# Shaping a nanobody against a bacterial N-acetyltransferase

The target was an N-acetyltransferase from Eubacterium. Its site spanned beta strands and neighboring helices and loops, mixing hydrophobic patches with charged side chains. All structures and binding outcomes here were predicted from modeled complexes, not measured.

Target sequence: MKGIESDEFIKEYINFLKTESVYKIFIMEKNEQIIAAMFVTMIRKVPKPNKKESYIAYLTNVYTLKEYRNQGVGTKMLSYIKNYLKQNRCENIIVWPSDKAIDWYARNGFKSENEILECEL

Starting nanobody: QVQLVESGGGLVQAGGSLRLSCAASGFTLSFDIVGWYRQAPGKEREFVAAIDRFNGSTYYADSVKGRFTISRDNAKNTVYLQMNSLKPEDTAVYYCAVVLLAVGTGRPYPLYWGQGTQVTVSS

Predicted starting complex, target first:
Amino acid sequence: MKGIESDEFIKEYINFLKTESVYKIFIMEKNEQIIAAMFVTMIRKVPKPNKKESYIAYLTNVYTLKEYRNQGVGTKMLSYIKNYLKQNRCENIIVWPSDKAIDWYARNGFKSENEILECEL
Amino acid sequence: QVQLVESGGGLVQAGGSLRLSCAASGFTLSFDIVGWYRQAPGKEREFVAAIDRFNGSTYYADSVKGRFTISRDNAKNTVYLQMNSLKPEDTAVYYCAVVLLAVGTGRPYPLYWGQGTQVTVSS
């Protein structure tokens, strides 16, 4: 059984989803097999009197099956996700990338110049 | 833990209508895609309809387009399937499911299911 659709992997994520409901999961398939997934945590912003409901999206758990890597799968998925979120009350997507992925995110429109501050605890 | 509970099934004559409900209990937010599948005796479960609870987009199998309407009430954590102009071929156990839709193809991947509710359409 190939890819992320192994019965054990899928069972783990199903159990996770039954207890955690803030995630939107996007998948890509080829030959009826799930070959990639990206998780988005939807953070609802505190309502303001003059603003419609809006969200910040935190992109996590970016995974592509080894044999499908470096074939544009992630870029295609990210393009879809950006469009979906843009059309659905989402102001920003943020990510905490690995060092190796920073250039890839930059090529896909993510900027490191921002006002986000981090305090290590 | 989230559980899906279907209700509203029953016996109805051809041409009639039924409304199915899928209620979610436990902790949920409105980001799931919820779908309906059905299984006739001796056949595999087949996709019927789905709704993205976040943006309200709907998806239908060709066999039910124009006759079935899926809708949501996020305040009640409930998804409805209004089935009109019912035919004997619609006889099946109807299952509610949380579904992922594949990017590009739109192929549904059910993740977990409710218990099912029987719909029987007599001629």
């Amino acid at each position: 059984m190939k890819g992320i659709e192994s019965d054990e992997f899928i069972k783990e994520y199903i159990n996770f989803l039954k207890t955690e409901s803030v995630y939107k999961i996007f998948i890509m398939e080829k030959n009826e097999q799930i070959i990639a997934a990206m998780f988005v945590t939807m953070i609802r912003k505190v309502p303001k009197p003059n603003k419609k409901e809006s969200y910040i999206a935190y992109l996590t758990n970016v995974y592509t099956l080894k044999e499908y890597r470096n074939q544009g799968v992630g870029t295609k998925m990210l393009s879809y996700i950006k469009n979906y979120l843009k059309q659905n009350r989402c102001e920003n997507i943020i990510v905490w990338p690995s060092d190796k992925a920073i250039d890839w995110y930059a090529r896909n429109g993510f900027k490191s110049e921002n006002e986000i501050l981090e305090c290590e605890l | 833990q989230v559980q899906l509970v279907e209700s509203g099934g029953g016996l109805v004559q051809a041409g009639g209508s039924l409304r199915l409900s899928c209620a979610a209990s436990g902790f949920t937010l409105s980001f799931d895609i919820v779908g309906w599948y059905r299984q006739a005796p001796g056949k595999e479960r087949e996709f019927v309809a789905a709704i993205d609870r976040f943006n309200g987009s709907t998806y239908y199998a060709d066999s039910v387009k124009g006759r079935f309407t899926i809708s949501r009430d996020n305040a009640k954590n409930t998804v409805y399937l209004q089935m009109n102009s019912l035919k004997p071929e619609d006889t099946a156990v109807y299952y509610c499911a949380v579904v992922l839709l594949a990017v590009g193809t739109g192929r549904p991947y059910p993740l977990y299911w409710g218990q099912g509710t029987q719909v029987t359409v007599s001629s």

Residues are numbered sequentially along each chain, without an antibody scheme. Of the nanobody's binding loops, CDR1 began near target Val22, CDR2 near target Tyr84, and CDR3 along the strand carrying target Ile27. Each candidate was built from, and compared with, the incumbent, the best nanobody so far.

## Candidate 1

Phe27Leu, Leu29Ile and Phe31Glu in CDR1 made predicted binding far weaker. The original residues had covered target Ser21, Val22, Met42 and Tyr55, but the variant could not be placed reliably. Putting a charge into Phe31's hydrophobic surroundings was a plausible cause, though it was not tested alone.

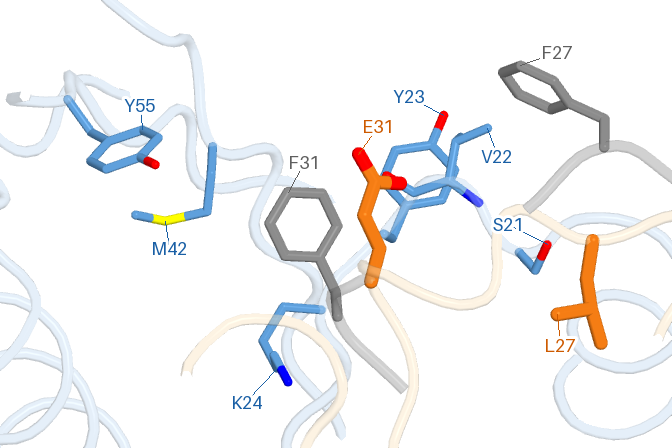
Phe31Glu and Phe27Leu near target Ser21, Val22, Met42 and Tyr55, with old side chains gray, new ones orange and target residues blue. Throughout, dashed lines are the polar contacts of just the one model drawn; the description keeps to bonds found in a majority of the models.

## Candidate 2

Asn55Thr in CDR2 was disfavored by the calculation. Threonine kept the contact with target Asn88 and added target Tyr84, but elsewhere binder Phe27 and Thr105 lost packing. The local contacts did not explain the decline.

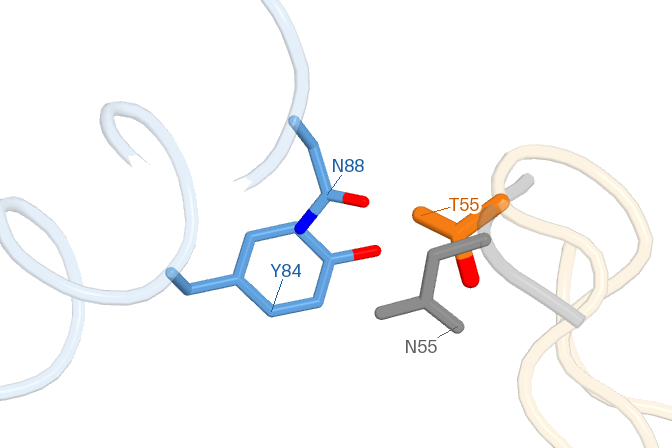
Asn55Thr beside target Tyr84 and Asn88.

## Candidate 3

With Phe27Leu, Ala102Ile and Val103Ile, the nanobody was predicted to bind far worse. Phe27 had touched target Ser21, while Ala102 and Val103 lay against the target's Ile27 strand. No dependable complex emerged. A branched side chain at 102 may have crowded that strand, but the effects could not be separated.

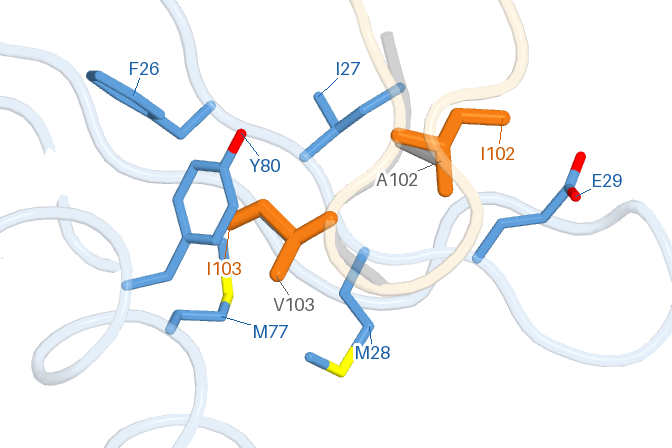
Val103Ile and Ala102Ile near target Ile27, Met28, Glu29 and Tyr80.

## Candidate 4

Ile33Asn, Phe54Tyr and Arg107Thr, one in each loop, were strongly disfavored by the calculation. Ile33 had only grazed the target, but Phe54 had occupied a largely hydrophobic patch, and Arg107 had formed salt bridges with target Glu29 and Glu32. Threonine cannot supply that charge, though the uncertain pose left the cause open.

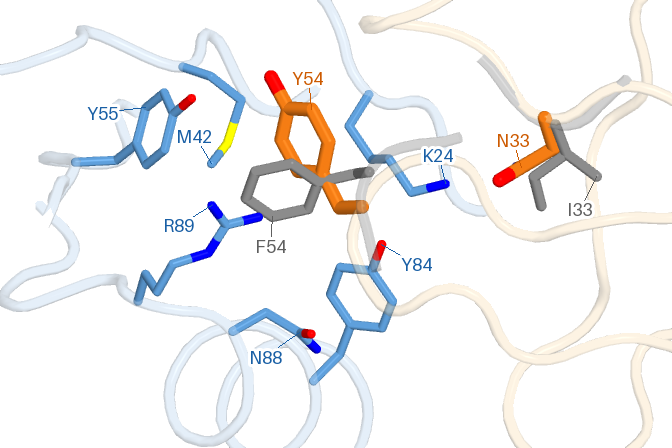
Phe54Tyr and Ile33Asn laid onto the earlier design's pose, near target Lys24, Tyr55 and Tyr84.

## Candidate 5

Tyr109Phe in CDR3 left predicted binding about the same. The ring still rested on target Ile27 and Ile34 but lost its packing and hydrogen bond with target Glu29, suggesting that the hydroxyl was dispensable. The starting design remained the incumbent.

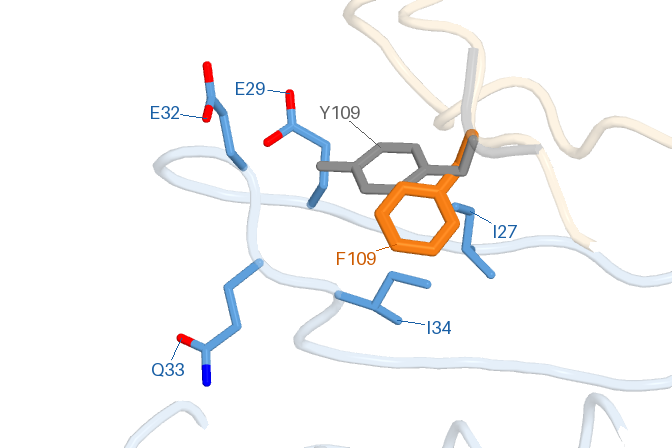
Tyr109Phe beside target Ile27, Glu29 and Ile34.

## Candidate 6

Val103Met was neither favored nor disfavored by the calculation, and was not kept. Methionine preserved the backbone hydrogen bond to target Ile27 and the packing against target Ile27, Met28 and Tyr80, while also reaching target Met77. The cost of ordering a flexible side chain may have offset that gain.

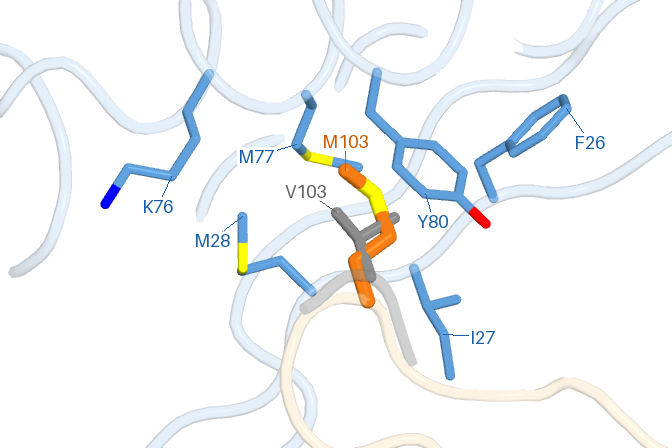
Val103Met among target Ile27, Met28, Met77 and Tyr80.

## Candidate 7

Predicted binding was weaker with Leu29Asn, Phe31Tyr and Leu100Met. Asn29 lost target Ser21, and Tyr31 gave up target Tyr55 while gaining a hydrogen bond to the backbone of target Met42. Met100, like leucine, touched target Ile25 and Ile27. A more polar CDR1 may have suited this surface less well.

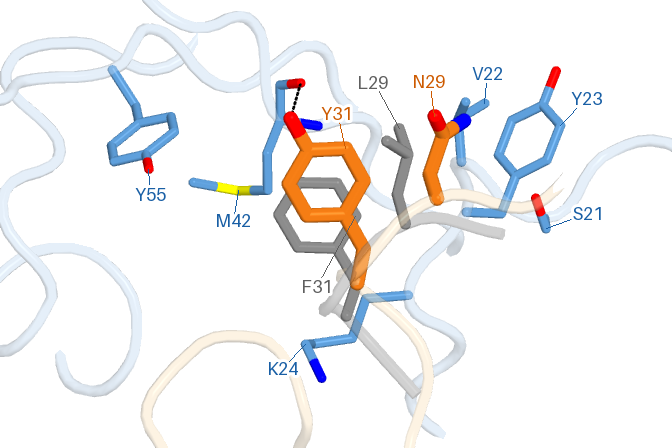
Phe31Tyr and Leu29Asn near target Ser21, Val22, Met42 and Tyr55.

## Candidate 8

Val103Ile alone was predicted to bind better and became the incumbent. Isoleucine retained valine's contacts and added target Met77. Methionine had reached that residue without benefit, so isoleucine's branched, less flexible shape may have mattered. Elsewhere, binder Tyr109 gained a hydrogen bond to the backbone of target Glu32. In hindsight, candidate 3's decline probably involved its other substitutions.

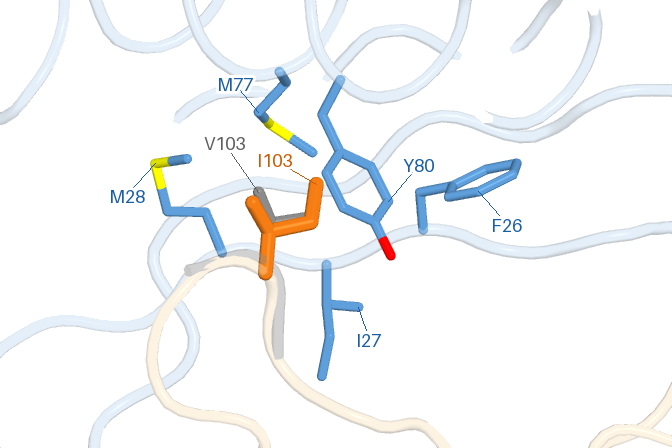
Val103Ile among target Ile27, Met28, Met77 and Tyr80.

## Candidate 9

Phe31Tyr with Ala102Arg gave much weaker predicted binding. Phe31 had nestled against target Val22, Lys24, Met42 and Tyr55, and Ala102 against target Ile27 and Glu29. The new contacts were too uncertain to read. Both tyrosine at 31 and bulk at 102 had appeared in earlier disfavored combinations, so either could have contributed.

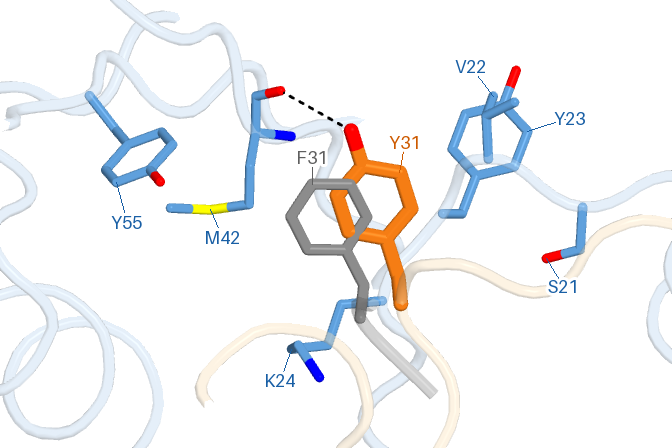
Phe31Tyr near target Val22, Lys24, Met42 and Tyr55.

## Candidate 10

The calculation strongly disfavored Phe54Asp. The ring had packed against target Met42, Tyr55, Tyr84, Asn88 and Arg89. Aspartate traded all of this for a salt bridge with target Lys24, and binder Phe31 lost its backbone hydrogen bond to that lysine. A charge pair apparently could not replace broad aromatic packing.

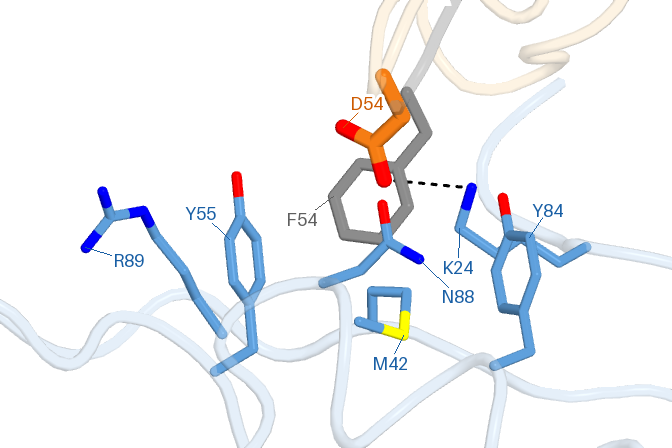
Phe54Asp with target Lys24, Met42, Tyr55 and Tyr84.

## Candidate 11

A nanobody carrying Phe31Ile and Tyr109Ile was predicted to bind far worse. Its pose shifted: Ile31 touched target Ile25 instead of phenylalanine's partners, while Ile109 kept only target Ile27 and lost tyrosine's hydrogen bonds. Hydrophobicity alone seemed insufficient to replace a ring at one or both positions.

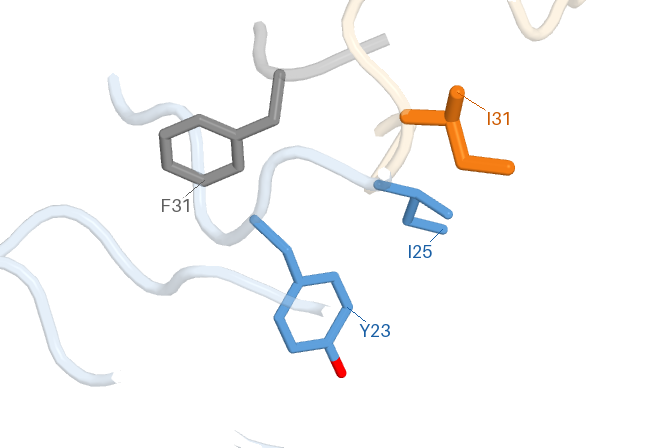
Phe31Ile near target Tyr23 and Ile25, with the old binder laid onto the new pose.

## Candidate 12

Ile33Val made little difference to predicted binding, and the incumbent stayed. Both side chains only brushed target Lys24, so trimming a carbon probably removed little from the interface.

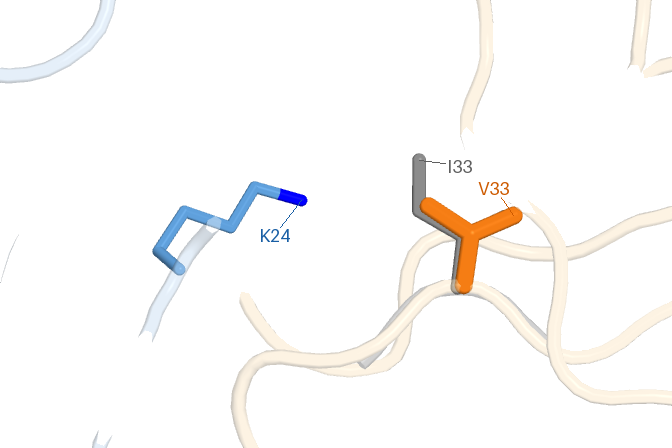
Ile33Val beside target Lys24.

## Candidate 13

Gly104Asn and Leu111Tyr in CDR3 strengthened predicted binding, and both were carried forward. Where glycine had made no consistent contact, Asn104 lay against target Met28 and hydrogen-bonded to the backbone of target Glu29. Tyr111 touched target Leu17, as leucine had. The extra link to the strand was an appealing explanation, but neither substitution was tested alone.

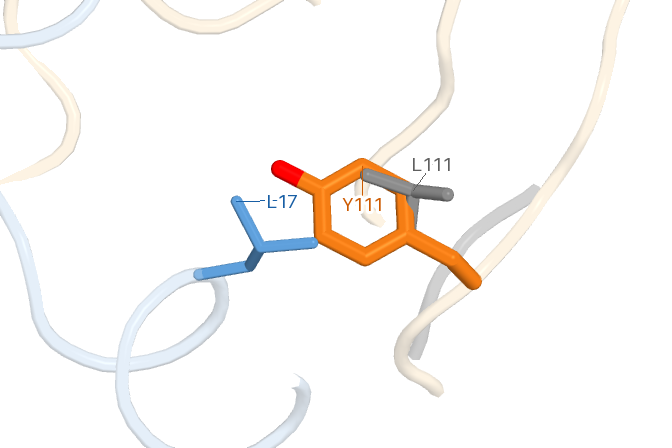
Leu111Tyr beside target Leu17.

## Candidate 14

Arg53Val, Leu101Met and Tyr112Phe were favored by the calculation, giving a new incumbent. Their own contacts did not show why: position 53 still had no regular partner, 101 still skimmed target Ile27, and 112 went from packing against target Lys18 to grazing target Ile14.

The benefit may have been indirect. Target Lys18 gained a salt bridge with binder Asp32 and a hydrogen bond with binder Tyr111, which also settled against target Ile14.

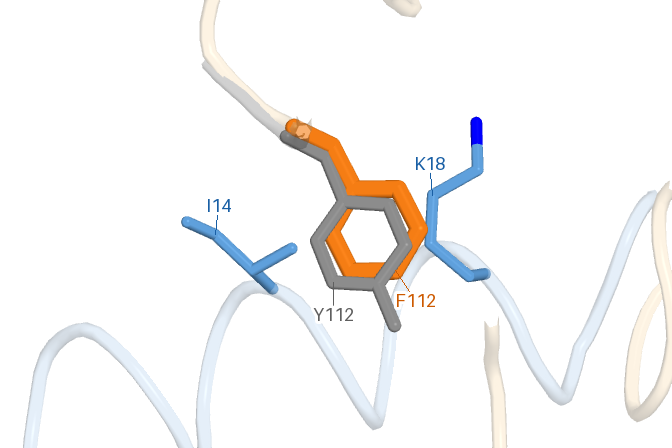
Tyr112Phe near target Ile14 and Lys18.

## Candidate 15

With Ile103Phe, predicted binding was essentially unchanged, so isoleucine stayed. The ring kept the existing contacts and added packing against target Ile27 and Lys76. As with methionine here, touching more of the target brought no clear advantage.

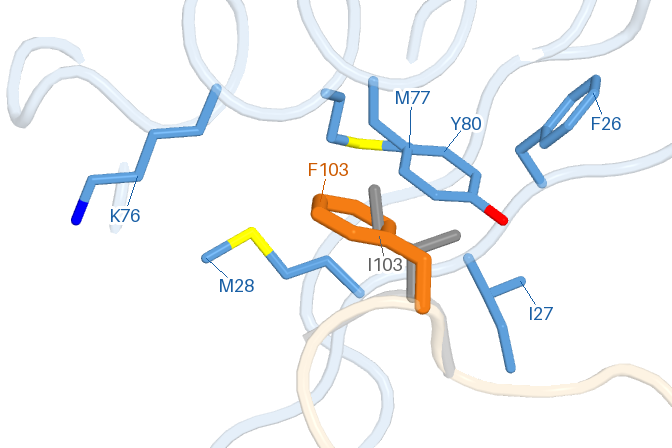
Ile103Phe among target Ile27, Met28, Lys76, Met77 and Tyr80.

## Candidate 16

Gly26Ser was predicted to bind about as well as the incumbent and was not adopted. Either residue made only glancing contact with target Thr19, consistent with a peripheral position.

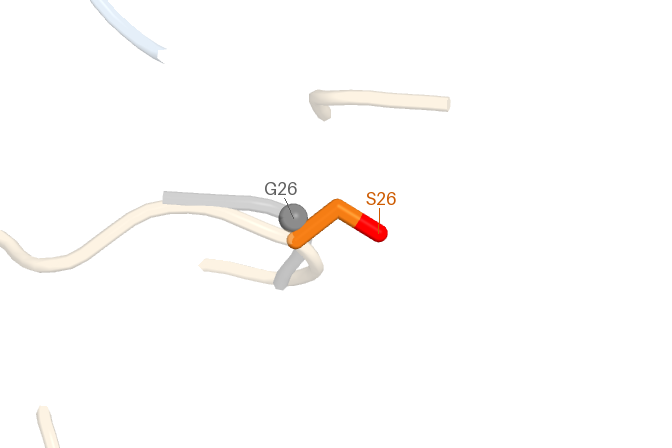
Gly26Ser, with no target residue close enough to be drawn.

## The final design

Candidate 14 was the overall best and was predicted to bind far better than the start, with a confidently modeled interface. It carried Arg53Val, Leu101Met, Val103Ile, Gly104Asn, Leu111Tyr and Tyr112Phe.

Final nanobody: QVQLVESGGGLVQAGGSLRLSCAASGFTLSFDIVGWYRQAPGKEREFVAAIDVFNGSTYYADSVKGRFTISRDNAKNTVYLQMNSLKPEDTAVYYCAVVLMAINTGRPYPYFWGQGTQVTVSS

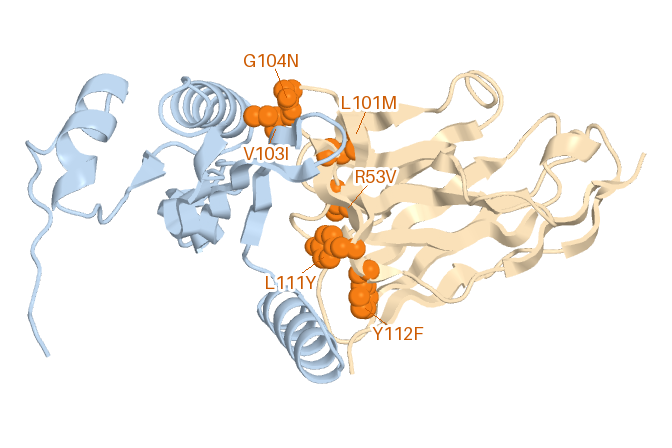
The final complex, with the target pale blue, the binder pale orange and side chains that differ from the start as orange spheres.

## What this target wants from a binder

The predictions favored a CDR3 lying along the target's Ile27 strand, with a backbone hydrogen bond from binder position 103. Isoleucine suited that position better than valine, while methionine and phenylalanine brought no gain over their incumbents. Nearby, the best design kept a small Ala102, a positive Arg107 facing the target's glutamates, and a ring at 109, whose hydroxyl appeared optional. Asn104 and Tyr111 were favored as a pair, and Val53, Met101 and Phe112 as a group.

In the other loops, the predictions favored keeping binder Phe31 and Phe54 against the patch around target Met42 and Tyr55. The clearest change to avoid was replacing Phe54 with aspartate, even for a salt bridge, and threonine at binder position 55 was also disfavored. Replacing Phe31, enlarging Ala102, or removing Arg107's charge or Tyr109's ring looked risky too, though that evidence came only from combined substitutions.